# Pairing strands and covering prolines on a DUF4232 protein

How does a small protein grip a surface made of exposed backbone, prolines and short aliphatic side chains, with arginines scattered among them? The backbone needs hydrogen-bond partners, the hydrocarbon needs cover, and the charges must not be stranded. That was the problem posed by a site on a DUF4232 domain-containing protein from Acetobacteraceae. Every structure and binding effect described here was computed, and none was measured.

The target sequence was: MRAAAGLALPLLVAGCARPAAVTVCSGARIVARTDSEGGAFDGMSHSGTLVVLRNPGPAPCTLPGLPRLVFLDAADHELPVVRRPPVGMHPGPVVLPVRLEAGAAATTALRWVADPVYTRNACMKVAALRIAWPGGETTLPLAATICGPKGAAAGIAQSPLALAGEKTLSGSGSPGNR

The starting design, a 70-residue minibinder, was: MIVRRKNMTVEIKEVKPDLFEFKFKDKNGKLLVTNRARMSREYAERIVKDMRKKGVEEALLEHFQDAENQ

Here is the predicted structure of the unmutated complex.
């Protein structure tokens, strides 16, 4: 008669599969692209894009809700483009990091002025966008013109990174079938 | 709290103390994307007011700070 109960293995209920920690997304793993929202940015005085960040897997990873943006010219020089400061600085709303499961995507909207609509204008040609966070970065092509008042850095606006809804077909925030 | 605009509805709910969830739905009610952020209820009401006055996207572009995980 044995204490077969010692069976040990029981299931190893020991949390061999404890997903207590999720790593920050590696820039080499994240797939970044732009998405034009079918022309939703066609305005007379400014332009923008969605940026879609996807984790192809196989493991989940996290990104901050407002990763840093660096705009680059064709020679990879950093352009004087800054994110506009939020209006409610203290105690303002704080976005949470997003968790990207394998295959999941999240989007952010970027907005800028693309035409010389100021009394005095400085316009810059962007060739790439670097997106950076603690522990990673990725660079994607971005062909754009960004304008601002002469003598100052151009301003851009950035929305919090947002997870795709329930089982949608694409992680885009655009309505319609895409 | 609910914000209704021409082509979008936003549902805003405090899902834990000082943690708000924004669900963005198209004109047919389909959930497009979701955000979560820490804020007071008073601030959430201010964001809702701005969404109604200036538009949903403009309010999202103006209020949020980075958590800056260090």
């Amino acid at each position: 008669m044995r204490a077969a109960a010692g069976l040990a293995l029981p299931l190893l209920v020991a949390g061999c599969a404890r997903p207590a920690a999720v790593t920050v997304c590696s820039g080499a793993r994240i797939v970044a692209r732009t998405d034009s929202e079918g022309g939703a940015f066609d305005g007379m005085s400014h332009s923008g894009t969605l940026v879609v960040l996807r984790n192809p897997g196989p493991a989940p990873c996290t990104l901050p809700g407002l990763p840093r943006l660096v705009f680059l010219d064709a020679a990879d020089h950093e352009l004087p483009v800054v994110r506009r400061p939020p209006v409610g600085m203290h105690p303002g709303p704080v976005v949470l990091p997003v968790r990207l499961e394998a295959g999941a995507a999240a989007t952010t909207a970027l907005r800028w002025v693309a035409d010389p609509v100021y009394t005095r204008n400085a316009c810059m040609k962007v060739a790439a966008l670097r997106i950076a966070w603690p522990g990673g970065e990725t660079t994607l092509p971005l062909a754009a013109t960004i304008c601002g008042p002469k003598g100052a850095a151009a301003g851009i606006a950035q929305s919090p990174l947002a997870l795709a809804g329930e089982k949608t077909l694409s992680g885009s925030g655009s309505p319609g079938n895409r | 709290m609910i914000v209704r605009r021409k082509n979008m509805t936003v549902e805003i709910k405090e899902v834990k103390p000082d943690l708000f969830e924004f669900k963005f739905k198209d004109k047919n009610g389909k959930l497009l994307v979701t955000n979560r952020a820490r804020m007071s209820r008073e601030y959430a009401e201010r964001i809702v007011k701005d969404m109604r006055k200036k538009g949903v996207e403009e309010a999202l572009l103006e209020h949020f700070q980075d958590a800056e995980n260090q």

In the starting model, the binder's fourth strand paired with target backbone at Val94, Leu96, Leu163 and Gly165. Its second helix reached from target Arg111 across to the loop around Pro86. Each variant was made from the best design so far and compared with it.

## The helices and the pairing strand

Let us begin with D66N, which removed the charge from a binder aspartate resting against target Leu66. Predicted binding after D66N was far worse than that of the starting design. No reliable pose emerged, so the contacts could not tell us why.

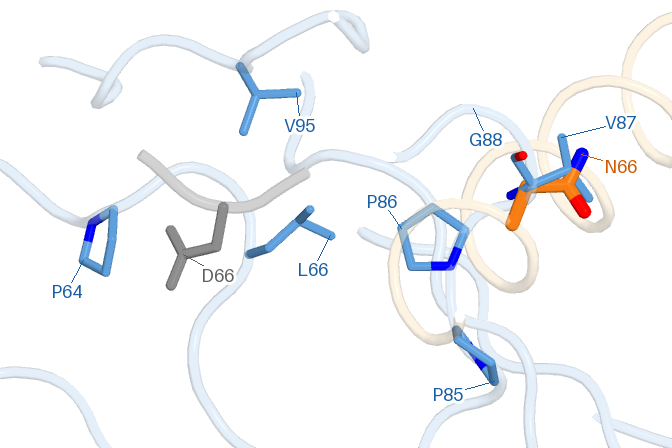
D66N, overlaid on the earlier pose near target Leu66, Pro86 and Val95, with the old side chain gray, the new one orange and target residues blue. The close-ups each come from a single predicted structure, whose polar contacts are dashed; the text counts only contacts that most of the models share.

Next came L32Y+M39L+Y43F. Binder Leu32 had paired with the backbone of target Gly165, while Met39 and Tyr43 lay against target Pro93, the tyrosine also touching Gly92. This variant was predicted to be a far worse binder. Again the complex could not be modelled with confidence, and no single substitution could be blamed.

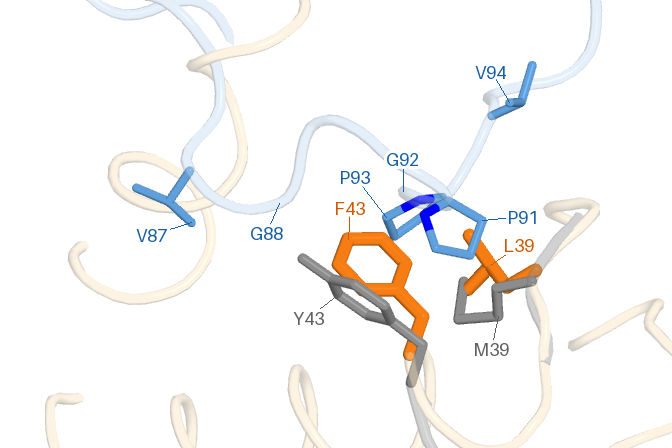
Y43F and M39L, overlaid on the earlier pose beside target Gly92, Pro93 and Val94.

L61V shortened a helix leucine that covered target Arg111, Ala157, Gln158 and Ser159. The predicted outcome was a loss of affinity, with no dependable pose. Valine may have been too short for this patch, and its branched β-carbon also suits helices poorly.

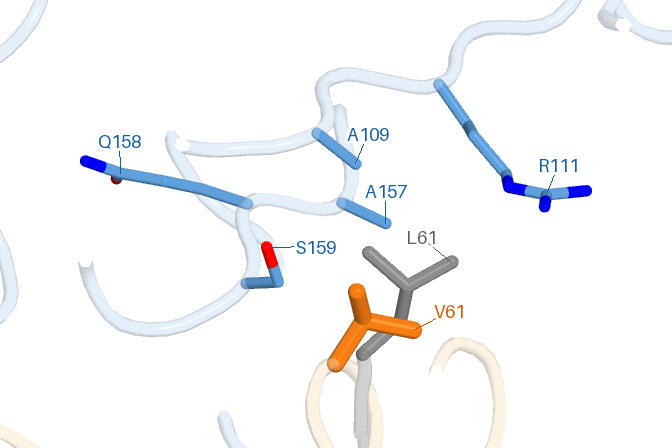
L61V facing target Ala109, Arg111, Ala157, Gln158 and Ser159.

L32K+E57L+L61F changed that same leucine, the strand residue opposite target Gly165, and binder Glu57, which formed a salt bridge with target Arg111. Modelled binding was far better than that of the starting design. Phe61 kept the leucine's contacts and added target Ala109, Leu57 met target Phe41, and Lys32 reached target Ala40 while still pairing with Gly165. Binder Glu58 took over the salt bridge. Broader nonpolar coverage with the charge still paired was a plausible explanation, though the credit was shared. All three substitutions were carried forward.

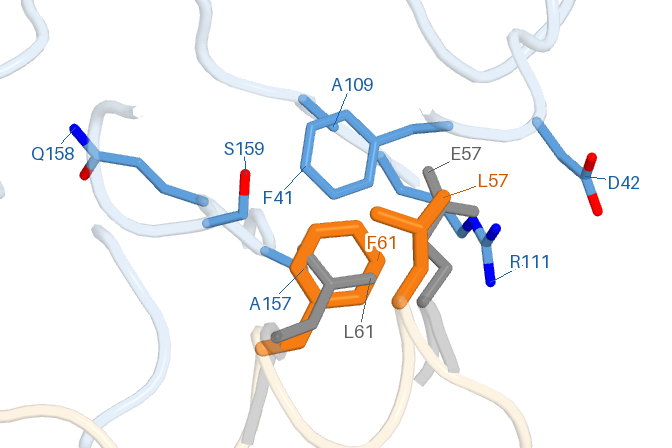
L61F and E57L with target Phe41, Ala109, Arg111 and Ala157 to Ser159.

N35Q+F61L+E68L restored the leucine and altered two other positions. Binder Asn35 had touched target Ala162 and hydrogen-bonded to the backbone of Leu161, while Glu68 had no lasting contact. The computation made this a far worse binder than the best design so far. Leu61 fell short of target Ala109, Gln35 traded its predecessor's contacts for target Pro160, and Leu68 found no partner. That fitted a preference for the ring at 61 without proving it.

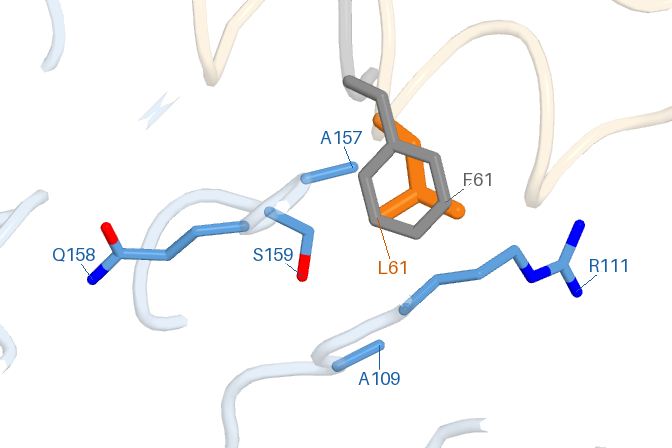
F61L over target Ala109, Arg111 and Ala157 to Ser159.

D66N then appeared on the current background, where the aspartate only grazed target Leu66 and Arg83. The predicted outcome was a gain of affinity, and the substitution was kept. Asn66 formed a backbone hydrogen bond with target Val95, while binder Gln65 bonded to target Arg83 and Leu60 met target Ser159. A neutral amide may have helped the helix end settle here, but the same substitution had fared very badly before, so any benefit evidently depended on the rest of the binder.

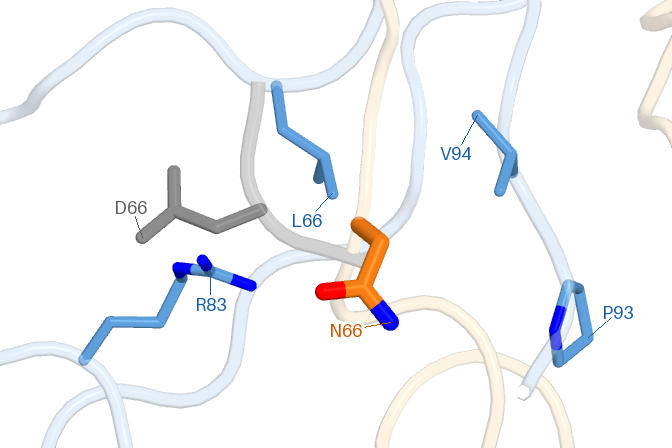
D66N near target Leu66, Arg83, Pro93 and Val94.

R46L+E58L+E62M replaced three charged residues. Binder Arg46 had brushed target Met89, Glu58 held the salt bridge to target Arg111, and Glu62 leaned on target Val87. Binding was predicted to be far worse. Neither leucine made a steady contact, although Met62 stayed on Val87, and Asn66 lost its bond to target Val95. Removing the partner of Arg111 was a likely cost, though it was not tested alone.

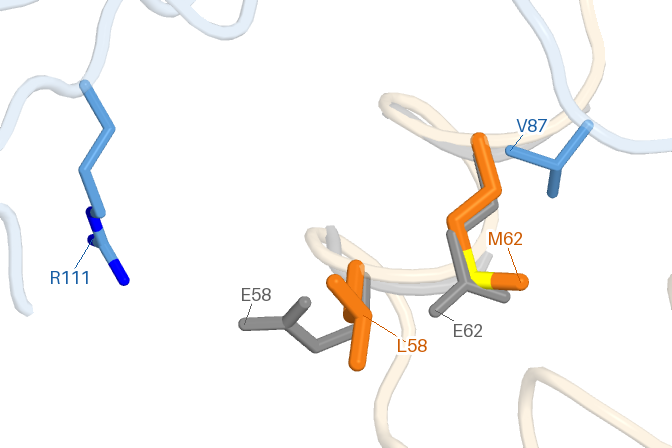
E62M and E58L beside target Val87 and Arg111.

In K32L+R38K+Q65G, the outgoing Lys32 touched target Ala40, Arg38 lay over target Val94 and Leu96, and Gln65 engaged target Arg83 and Pro86. This variant was a worse binder in the model. The three positions kept their backbone bonds but lost packing against Ala40, Val94 and Pro86, and binder Arg36 came away from target Leu96. Thinner packing and a flexible glycine in the helix could both have contributed.

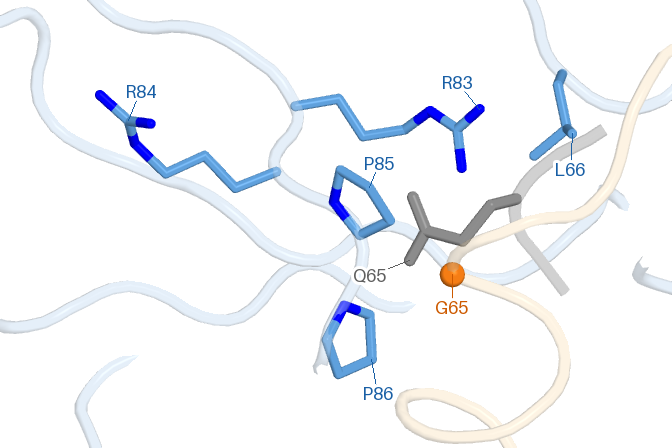
Q65G near target Leu66 and Arg83 to Pro86.

## The helix end and neighbouring loops

N69V changed a tail asparagine that touched target Pro134. No real change in affinity was predicted, and the asparagine stayed. Val69 moved onto target Leu66, a reasonable nonpolar match, but binder Leu19 and Arg36 left target Leu96, so gains and losses may have cancelled.

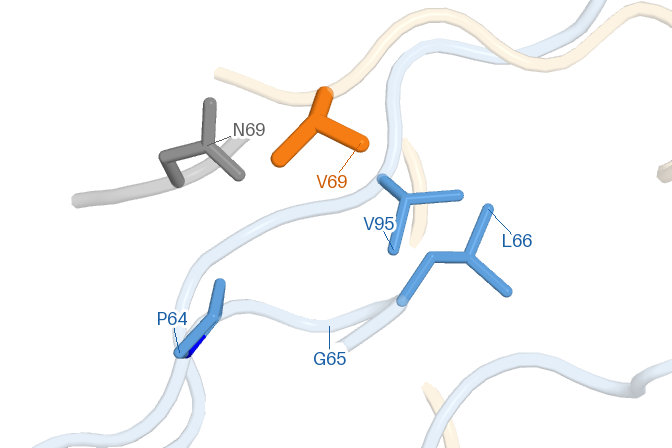
N69V, with the old binder overlaid on the new pose, near target Pro64, Gly65, Leu66 and Val95.

H63W enlarged a helix histidine that scarcely reached target Pro93. Computed binding was worse than that of the best design so far. The tryptophan made no better contact, the pose shifted, and binder Asn66 exchanged target Val95 for Pro86 and Val87. The bulk seemed to disturb the arrangement without finding a surface to cover.

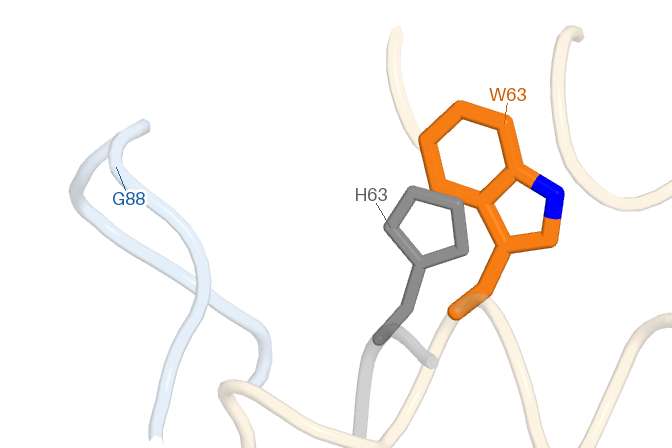
H63W beside target Gly88.

N7Q+A37G+M39F involved binder Asn7, at the fringe of target Asp42, Ala37, seated on target Val95, and Met39, on target Pro93. The variant was expected to be a far worse binder. Gln7 had no stable partner, Gly37 lost Val95, and Phe39 still lay on Pro93. Glycine may have both left a gap and loosened the pairing strand, but its effect was not separated from the others.

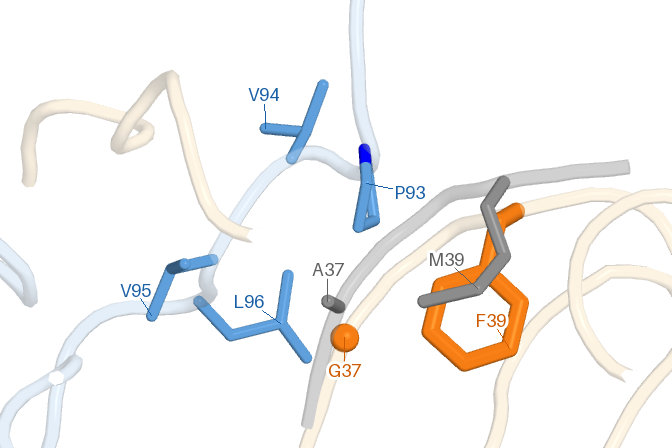
A37G and M39F along target Pro93 to Leu96.

## The strand faces and the tail

R5K+N35F+E68T changed an arginine without steady target contact, the asparagine against target Ala162, and a tail glutamate that now touched target Val94 and paired with Val95. The predicted outcome was a gain of affinity, and all three were retained. Lys5 stayed clear of the target, Phe35 covered target Pro160 as well as Ala162, and Thr68 made backbone bonds to target Pro93 and Val95. An aromatic ring suits a proline surface, and the tail's pairing may also have helped, but neither was isolated.

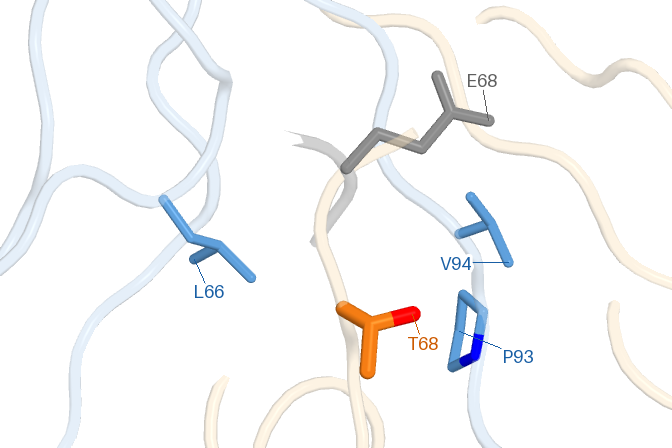
E68T, with the old binder overlaid on the new pose, near target Leu66, Pro93 and Val94.

T68L replaced that threonine, backbone-bonded to target Pro93 and Val95. Predicted binding was on par with that of the best design so far, which stood. Leu68 kept the Val95 bond and spread over target Val94, Leu96 and Pro97, but lost the Pro93 bond. Packing apparently made up for lost pairing.

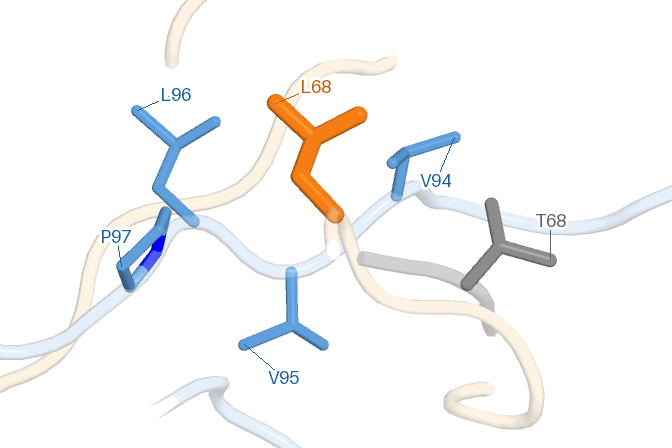
T68L, with the old binder overlaid on the new pose, along target Val94 to Pro97.

L31I swapped isomers at a loop position resting on target Gly165. This variant was modelled as about as good a binder, and was not adopted. Isoleucine only skimmed Gly165, suggesting that this contact contributed little.

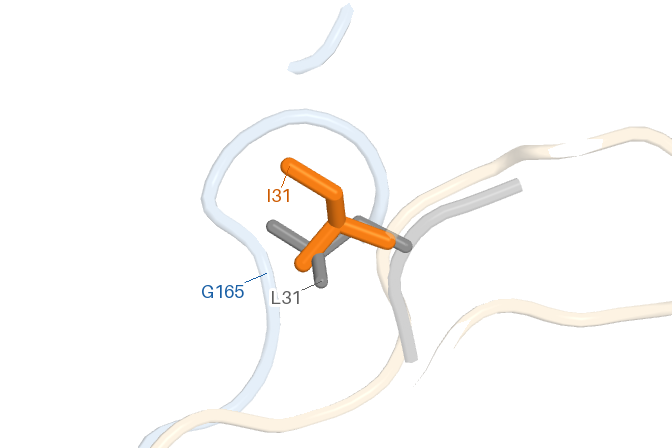
L31I next to target Gly165.

K32E+A67P+N69F altered binder Lys32, paired with target Gly165, Ala67, which bonded to target Arg83 and touched Pro93, and Asn69, now hydrogen-bonded to the backbone of target Gly65 and Leu66. A loss of affinity was predicted. The pose shifted, and Glu32 added a bond to target Thr168, but Pro67 lost the Arg83 bond and Phe69 found no steady contact. Giving up the tail's polar attachments was one possible cause.

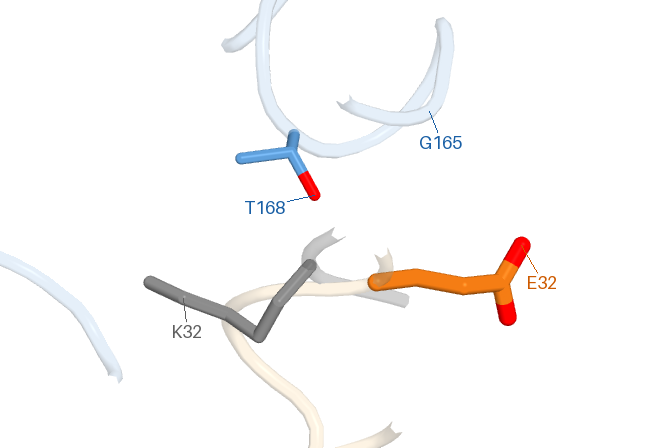
K32E beside target Gly165 and Thr168.

V15D+R36F+N69Y changed the same asparagine, a valine with no steady target contact, and binder Arg36, which paired with and covered target Leu96. Computed binding was on par with that of the best design so far, so nothing was carried forward. Asp15 remained uninvolved, Phe36 preserved the arginine's contacts, and Tyr69 lay across target Gly65, Leu66, Val95 and Pro160. The pose moved and binder Lys32 lost its bond to target Gly165, perhaps offsetting the new packing.

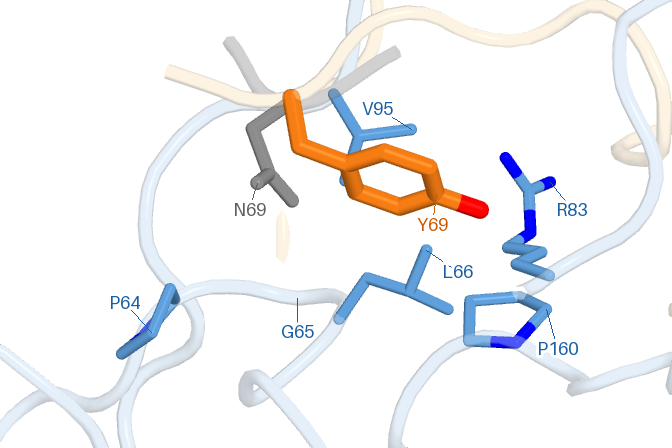
N69Y among target Gly65, Leu66, Arg83, Val95 and Pro160.

F64W enlarged the helix ring lodged against target Pro93, Val95 and Pro160. This variant was predicted to be a worse binder. Trp64 kept both prolines and the backbone bond to target Arg83 but lost Val95, while binder Arg36 lost its packing on target Leu96. The indole was probably too large to sit as the phenyl ring had.

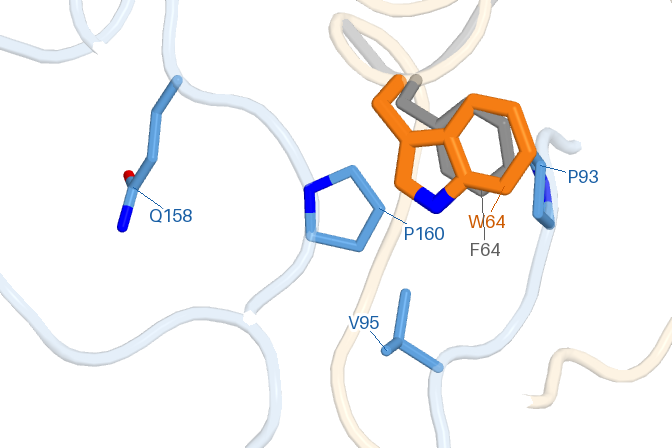
F64W among target Pro93, Val95, Gln158 and Pro160.

## The interface as a whole

The best design overall carried R5K+L32K+N35F+E57L+L61F+D66N+E68T. It had a confidently modelled interface and was predicted to bind far better than the start.

Its sequence was: MIVRKKNMTVEIKEVKPDLFEFKFKDKNGKLKVTFRARMSREYAERIVKDMRKKGVLEALFEHFQNATNQ

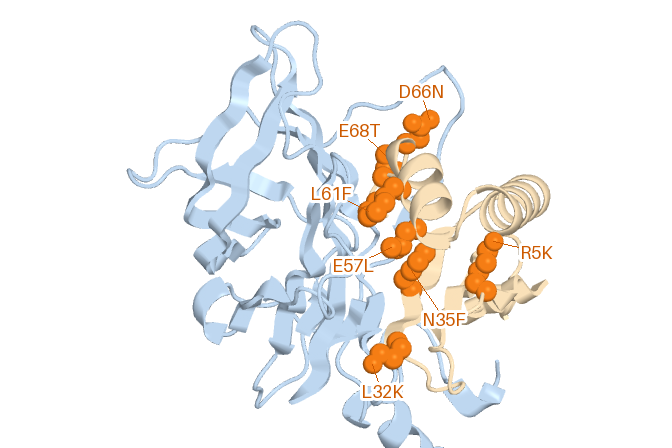
The final complex, with the target pale blue, the binder pale orange and side chains that differ from the start as orange spheres.

What did this target want? The predictions favored a binder strand, residues 32 to 38, paired with target Gly165, Leu163, Leu96 and Val94, and a tail bonded to the backbone of target Pro93 and Val95. On that framework they favored phenylalanine at binder 61 over target Ala109 and Ala157 to Ser159, at 64 between Pro93, Val95 and Pro160, and at 35 on Pro160 and Ala162. Leucine at 57 against target Phe41, with glutamate at 58 opposite target Arg111, completed the helix face. The support for 35, 57, 58 and phenylalanine at 61 came from combined substitutions. Asparagine at 66 was favored only after other changes, whereas 31, 68 and 69 accepted some nonpolar alternatives.

The predictions argued against valine at 61 and tryptophan at 63 or 64. Less directly, they also argued against glycine at 37 or 65, proline at 67, and leaving target Arg111 without an acidic partner.